Scientist: The target is a bacterial cysteine-rich CPCC domain-containing protein: MADPDWYSPADARPRLQCPCCDYVTLPERGRYLICPVCFWEDEGLDLDTPDEVSTANHCLTLRQARYNFQLFGACETDMMVHVLPVDEREQFRCRPRRLPKRQD

The starting minibinder is: GSDEIIEVKGKKISLSEIKKILDREGKSALIEEYKERGVSPNDIDFKNQVRKTMIKQGIPLSDEQLKKVRKFLLQ

The two are predicted to dock like this:
């Protein structure tokens, strides 16, 4: 039996949006699945708690990780070499969102 | 199969030891849950689950080593 590809986003099952990069990549939310576009490990945080610390992601917050993604294309610098190349991201839809403004 | 020993940054580790780490971190259970639901391991990015877990343990695996781990876990 031939080995399947490690990663195949071609299936028709619905996906859910990654809270770090806004690409629609995750088969489920809150199951510690890793977004291939930004390498965020999804423990279930979303934009309603942008300043909560994520222990799964080296204590980054979503606010910091979203900024990191915009700046260098990954949730944190150590993951830059592991994310999908920019041209391969197009296999996923991106639906940009903005963080709520801080209350200060 | 066989319990192959691989070398990462001068450190030797067996595929069984890697499996124990993944079991402890809950990654094997996650993969088995999706297999039982008929969800392909590729759909949950199994390679990246193993990769990030091992990076956090200080044992960054190469793509070739990840393929060996996959075969060992999914056999």
């Amino acid at each position: 039996m031939a080995d399947p590809d490690w990663y195949s986003p071609a299936d028709a099952r619905p996906r859910l949006q990654c809270p770090c990069c806004d690409y629609v990549t995750l088969p489920e939310r809150g199951r510690y699945l890793i977004c291939p576009v930004c390498f965020w490990e999804d423990e279930g945080l979303d934009l309603d708690t942008p300043d909560e610390v994520s222990t799964a992601n080296h204590c980054l917050t979503l606010r910091q990780a979203r900024y990191n993604f915009q700046l260098f294309g990954a949730c944190e610098t150590d993951m830059m070499v592991h994310v999908l190349p920019v041209d391969e991201r197009e296999q996923f839809r991106c639906r940009p969102r903005r963080l709520p403004k801080r209350q200060d | 199969g066989s319990d192959e020993i691989i070398e990462v940054k001068g450190k030797k580790i067996s595929l069984s030891e890697i499996k124990k780490i993944l079991d402890r971190e809950g990654k094997s259970a996650l993969i088995e849950e999706y297999k039982e639901r008929g969800v392909s391991p590729n759909d949950i990015d199994f390679k990246n689950q193993v990769r990030k877990t091992m990076i956090k343990q200080g044992i960054p695996l190469s793509d070739e080593q990840l393929k060996k781990v996959r075969k060992f876990l999914l056999q």

Colleague: All structures here are computer models, and all effects on binding are predicted from them, not measured.

Scientist: The first round swaps binder leucine 30 to alanine, tyrosine 34 to phenylalanine and asparagine 42 to aspartate. Leu30 and Tyr34 touch target Leu33, Tyr34 hydrogen-bonds to target Glu28, and Asn42 to the target backbone at Asp5 and Trp6. What happens?

Colleague: The variant underperforms in silico. The binder shifts, and none of these positions keeps a steady contact. Those losses probably matter, but no single swap can be blamed.

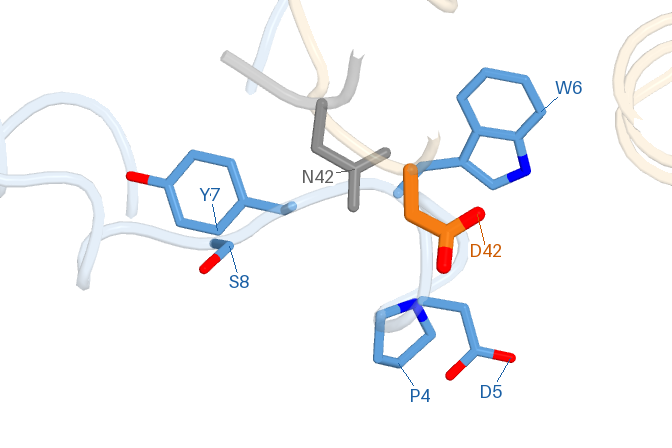
Asparagine 42 to aspartate, with the old side chain gray, the new one orange and target residues, including Asp5, Trp6 and Tyr7, blue. Throughout, dashed lines are the polar contacts of just the one model drawn; the text follows the consensus of the predictions, so the two can differ.

Scientist: Next come arginine 37 to glutamate, lysine 56 to arginine and leucine 66 to isoleucine. The old residues respectively pair with target Glu28, pair with target Glu41 and graze target Trp6.

Colleague: The modelled interface deteriorates sharply. The binder cannot be placed reliably, so contacts offer no explanation.

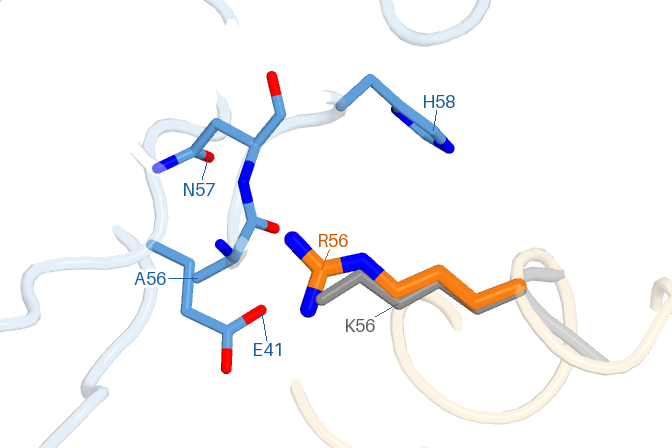
Lysine 56 to arginine, overlaid on the earlier pose near target Glu41 and Ala56.

Scientist: What about glutamate 33 to glutamine? The glutamate forms a salt bridge with target Arg31.

Colleague: It scores far below the start. The bridge disappears, the binder moves, and its Lys27 loses target Glu41. Glutamine is similar in size but neutral, suggesting that the charge helps position the binder.

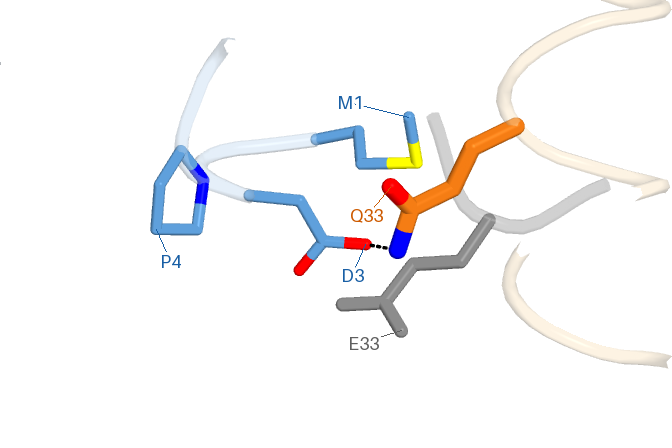
Glutamate 33 to glutamine near target Met1, Asp3 and Pro4, with the old binder overlaid on the new pose.

Scientist: And lysine 52 to arginine? The lysine lies against target Ile34, Phe39, Glu41 and Met79, hydrogen-bonding to the target's Asn57 and Phe39 backbone.

Colleague: That is predicted to be deleterious. Arginine gains a salt bridge to target Glu41 and a backbone bond to Ala56, but loses Met79 and the original hydrogen bonds. Its broad tip probably fits less well than lysine's compact amine.

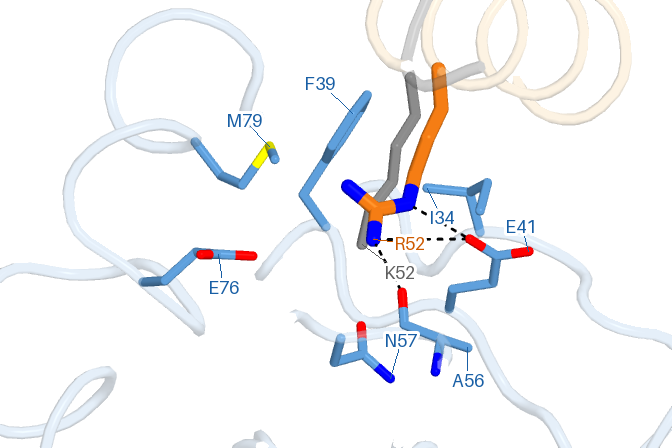
Lysine 52 to arginine among target Phe39, Glu41, Asn57 and Met79.

Scientist: How does glutamate 33 to isoleucine fare, replacing the partner of target Arg31?

Colleague: It underperforms in silico. Isoleucine still touches that arginine, but nonpolar contact apparently cannot replace the charge pair.

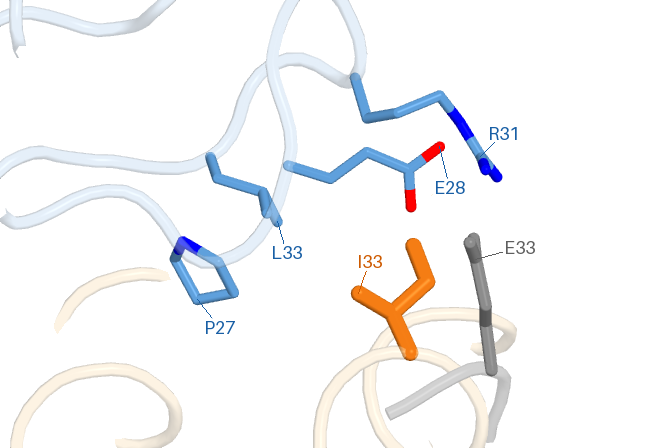
Glutamate 33 to isoleucine near target Glu28 and Arg31, with the old binder overlaid on the new pose.

Scientist: And glutamate 33 to serine, at the same salt bridge?

Colleague: This scores below the start. Short, neutral serine makes no lasting contact, and binder Tyr34 loses its partners too. Lost charge is again the likely cause, though it doesn't explain why glutamine costs more.

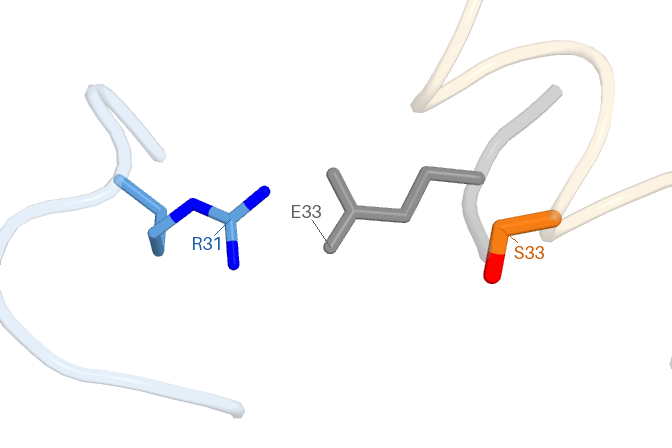
Glutamate 33 to serine beside target Arg31.

Scientist: Now lysine 56 to phenylalanine. The lysine pairs with target Glu41 and hydrogen-bonds to the backbone of target Ala56.

Colleague: The swap is predicted to be strongly deleterious, and no dependable arrangement emerges. A phenyl ring can supply neither interaction, which plausibly accounts for it.

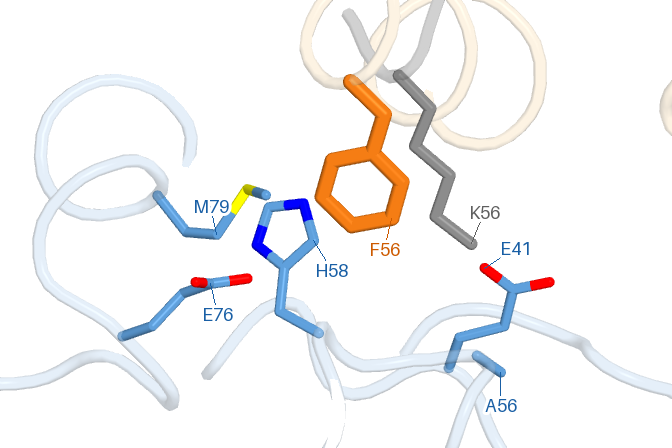
Lysine 56 to phenylalanine near target Glu41, Ala56 and His58.

Scientist: This round combines asparagine 48 to tryptophan, arginine 51 to valine and lysine 71 to serine. The first two touch target Phe39, the arginine also meets target His82, and the lysine has no regular partner.

Colleague: It underperforms badly in silico, leaving the binder's placement uncertain. Tryptophan might crowd the site, but the swaps cannot be separated.

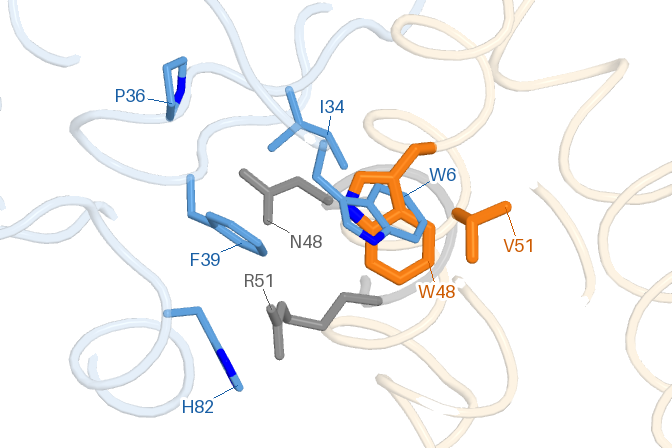
Asparagine 48 to tryptophan and arginine 51 to valine, overlaid on the earlier pose near target Phe39 and His82.

Scientist: Then glutamate 33 to lysine, serine 40 to aspartate and lysine 71 to histidine? Only the glutamate has a steady partner, target Arg31.

Colleague: Together they score far below the start, with no trustworthy pose. Lysine facing arginine could be repulsive, although the other swaps may contribute.

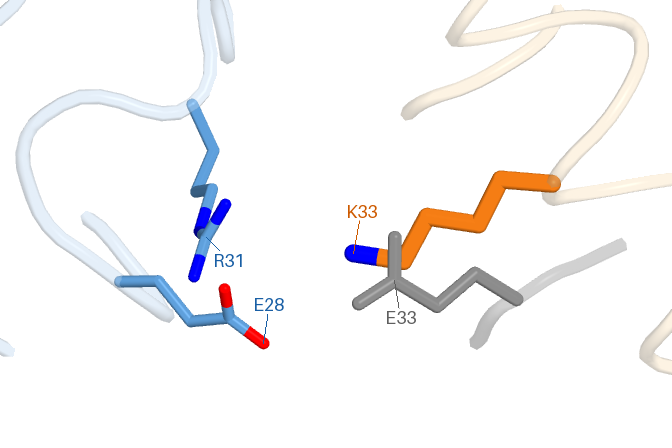
Glutamate 33 to lysine near target Glu28 and Arg31.

Scientist: What of tyrosine 34 to arginine? The ring rests against target Glu28 and Leu33.

Colleague: The modelled interface deteriorates. Arginine gives up those contacts and sits near target Arg13, probably adding repulsion to lost packing.

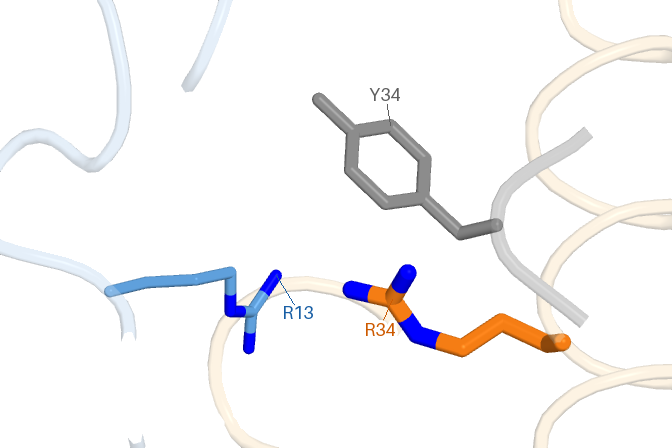
Tyrosine 34 to arginine near target Arg13, with the old binder overlaid on the new pose.

Scientist: And tyrosine 34 to lysine, replacing that same ring?

Colleague: It scores below the start, which is still the incumbent. Lysine finds no stable partner, and the salt bridges to target Arg31 and Glu28 vanish. A flexible cation seems a poor substitute for the ring.

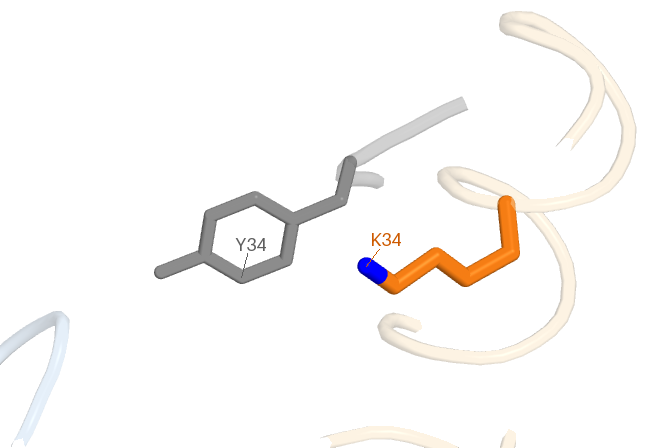
Tyrosine 34 to lysine, with the old binder overlaid on the new pose and no target residue close enough to draw.

Scientist: Next is asparagine 48 to leucine, in the binder's third helix, where asparagine touches target Phe39.

Colleague: The modelled interface improves, making this the incumbent. Leucine reaches target Trp6, Ile34 and Pro36 as well as Phe39. This hydrophobic patch likely prefers a medium-sized nonpolar side chain to an amide, which is costly to bury.

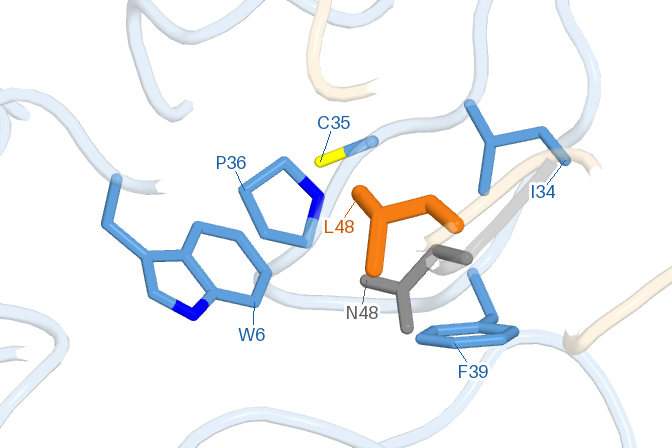
Asparagine 48 to leucine among target Trp6, Ile34, Pro36 and Phe39.

Scientist: On that background, glutamine 49 to valine? Glutamine touches target Ile34 and hydrogen-bonds to the backbone of target Tyr32.

Colleague: It outperforms the incumbent in silico and is carried forward. Valine settles against target Leu33. Extending the nonpolar face apparently outweighs the lost hydrogen bond.

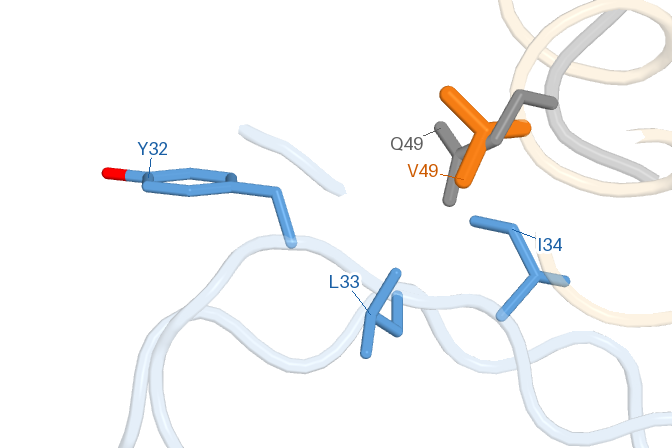
Glutamine 49 to valine beside target Tyr32, Leu33 and Ile34.

Scientist: What does asparagine 42 to aspartate do alone? By now this loop residue only brushes target Pro4, Asp5 and Ser8.

Colleague: It is predicted to be neutral and isn't kept. Aspartate just grazes target Asp5, so the position seems peripheral here. That needn't hold for the first round, when the asparagine was more engaged.

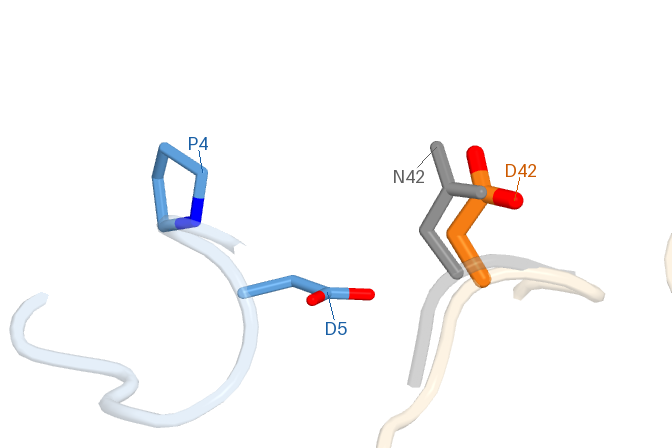
Asparagine 42 to aspartate near target Pro4 and Asp5.

Scientist: And aspartate 45 to glutamate? The aspartate now pairs with target Arg15 and touches target Pro27.

Colleague: That scores below the incumbent. Glutamate keeps both interactions and adds target Leu33, so the contacts don't explain the drop.

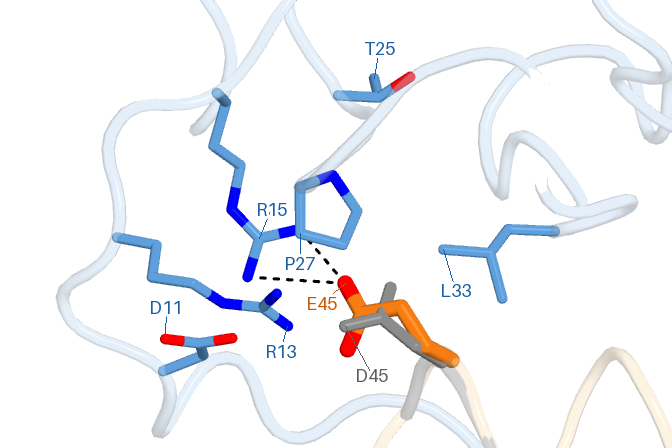
Aspartate 45 to glutamate near target Arg15, Pro27 and Leu33.

Scientist: Now isoleucine 13 to valine, tyrosine 34 to phenylalanine and arginine 70 to methionine. The isoleucine has no steady target contact, the tyrosine now only skims target Leu33, and the arginine pairs with target Asp5.

Colleague: The combination is predicted to be beneficial, and all three join the incumbent. Phenylalanine rests against target Leu33, while the other two have no lasting partner. Tyrosine's bond to target Glu28 is already gone, so its hydroxyl may be dispensable, but no swap can be credited alone.

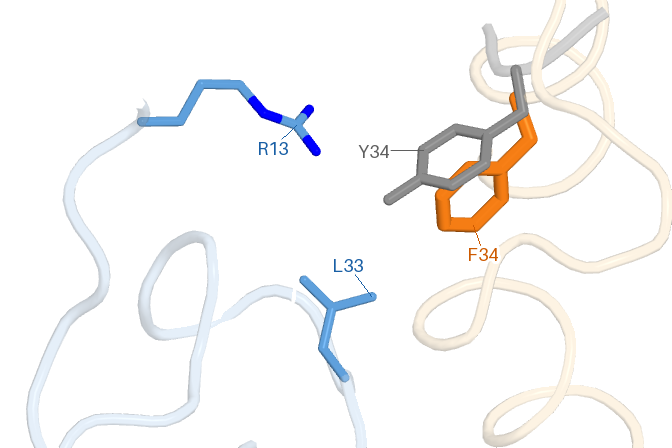
Tyrosine 34 to phenylalanine near target Arg13 and Leu33.

Scientist: What about lysine 52 to asparagine? The lysine still sits among target Ile34, Phe39, Glu41 and Met79 with its hydrogen bonds intact.

Colleague: The modelled interface deteriorates greatly. Asparagine retains only packing with target Ile34 and Phe39, the pose changes, and binder Leu48 loses those same partners. It is probably too short to replace lysine, and it lacks the charge.

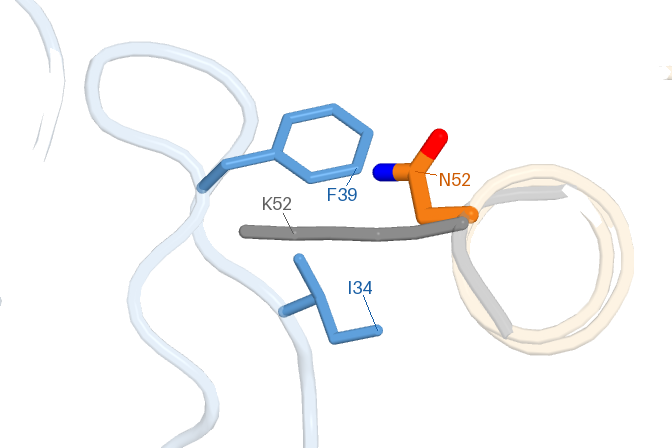
Lysine 52 to asparagine near target Ile34 and Phe39, with the old binder overlaid on the new pose.

Scientist: Then aspartate 43 to leucine, isoleucine 44 to leucine and aspartate 45 to phenylalanine? On the target, the first grazes Trp6, the second contacts Trp6 and Tyr7, and the third pairs with Arg15.

Colleague: They score far below the incumbent. The binder shifts, its Leu43 has no steady partner, and its Leu44 keeps both aromatic neighbours. Phenylalanine meets target Tyr7, Thr25 and Pro27 but forfeits the salt bridge, a plausible cause that this round cannot isolate.

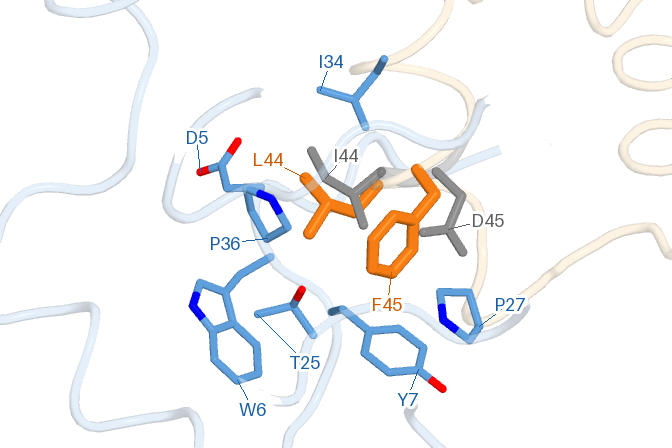
Aspartate 45 to phenylalanine and isoleucine 44 to leucine near target Trp6, Tyr7 and Pro27.

Scientist: And isoleucine 44 to proline, where isoleucine leans on target Trp6 and Tyr7?

Colleague: It scores about level, so the incumbent stays. Proline only brushes target Trp6, suggesting that this packing adds little, or that proline compensates by suiting the start of a helix.

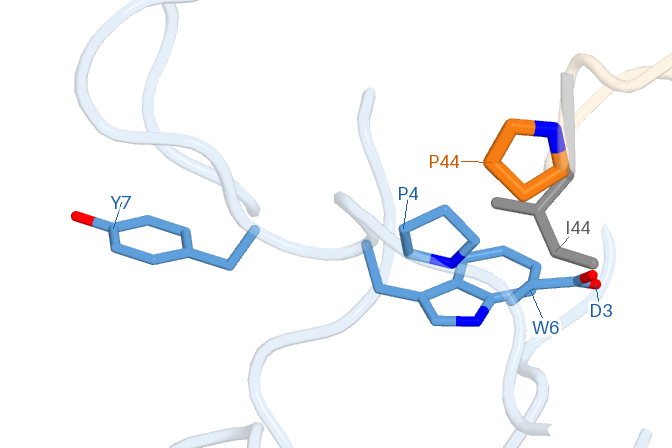
Isoleucine 44 to proline near target Trp6 and Tyr7.

Scientist: Which design comes out best?

Colleague: The one carrying Val13, Phe34, Leu48, Val49 and Met70. It scores far above the start, with a confidently predicted interface: GSDEIIEVKGKKVSLSEIKKILDREGKSALIEEFKERGVSPNDIDFKLVVRKTMIKQGIPLSDEQLKKVMKFLLQ

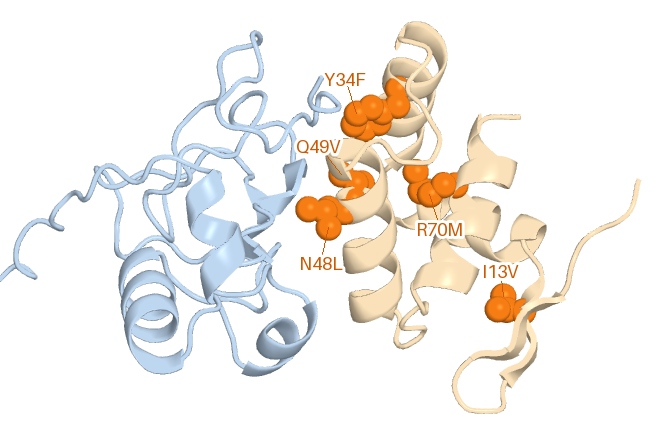
The final complex, with the target pale blue, the binder pale orange and side chains that differ from the start as orange spheres.

Scientist: So what does this target want from a binder?

Colleague: The predictions favor a nonpolar centre: leucine at binder position 48 against target Ile34, Pro36 and Phe39, with binder Val49, Leu30 and an aromatic ring at 34 around target Leu33. Nearby, they favor specific charges: lysine at 52 reaching target Asn57 and the Phe39 backbone, lysine at 56 for target Glu41, glutamate at 33 for target Arg31, and aspartate at 45 for target Arg15.

Binder positions 42 and 44 look more tolerant. The predictions argue against neutralizing 33, putting a cation at 34, shortening 52 or placing phenylalanine at 56. Even swaps that preserve charge underperform at 45 and 52, so length and shape appear to matter there too.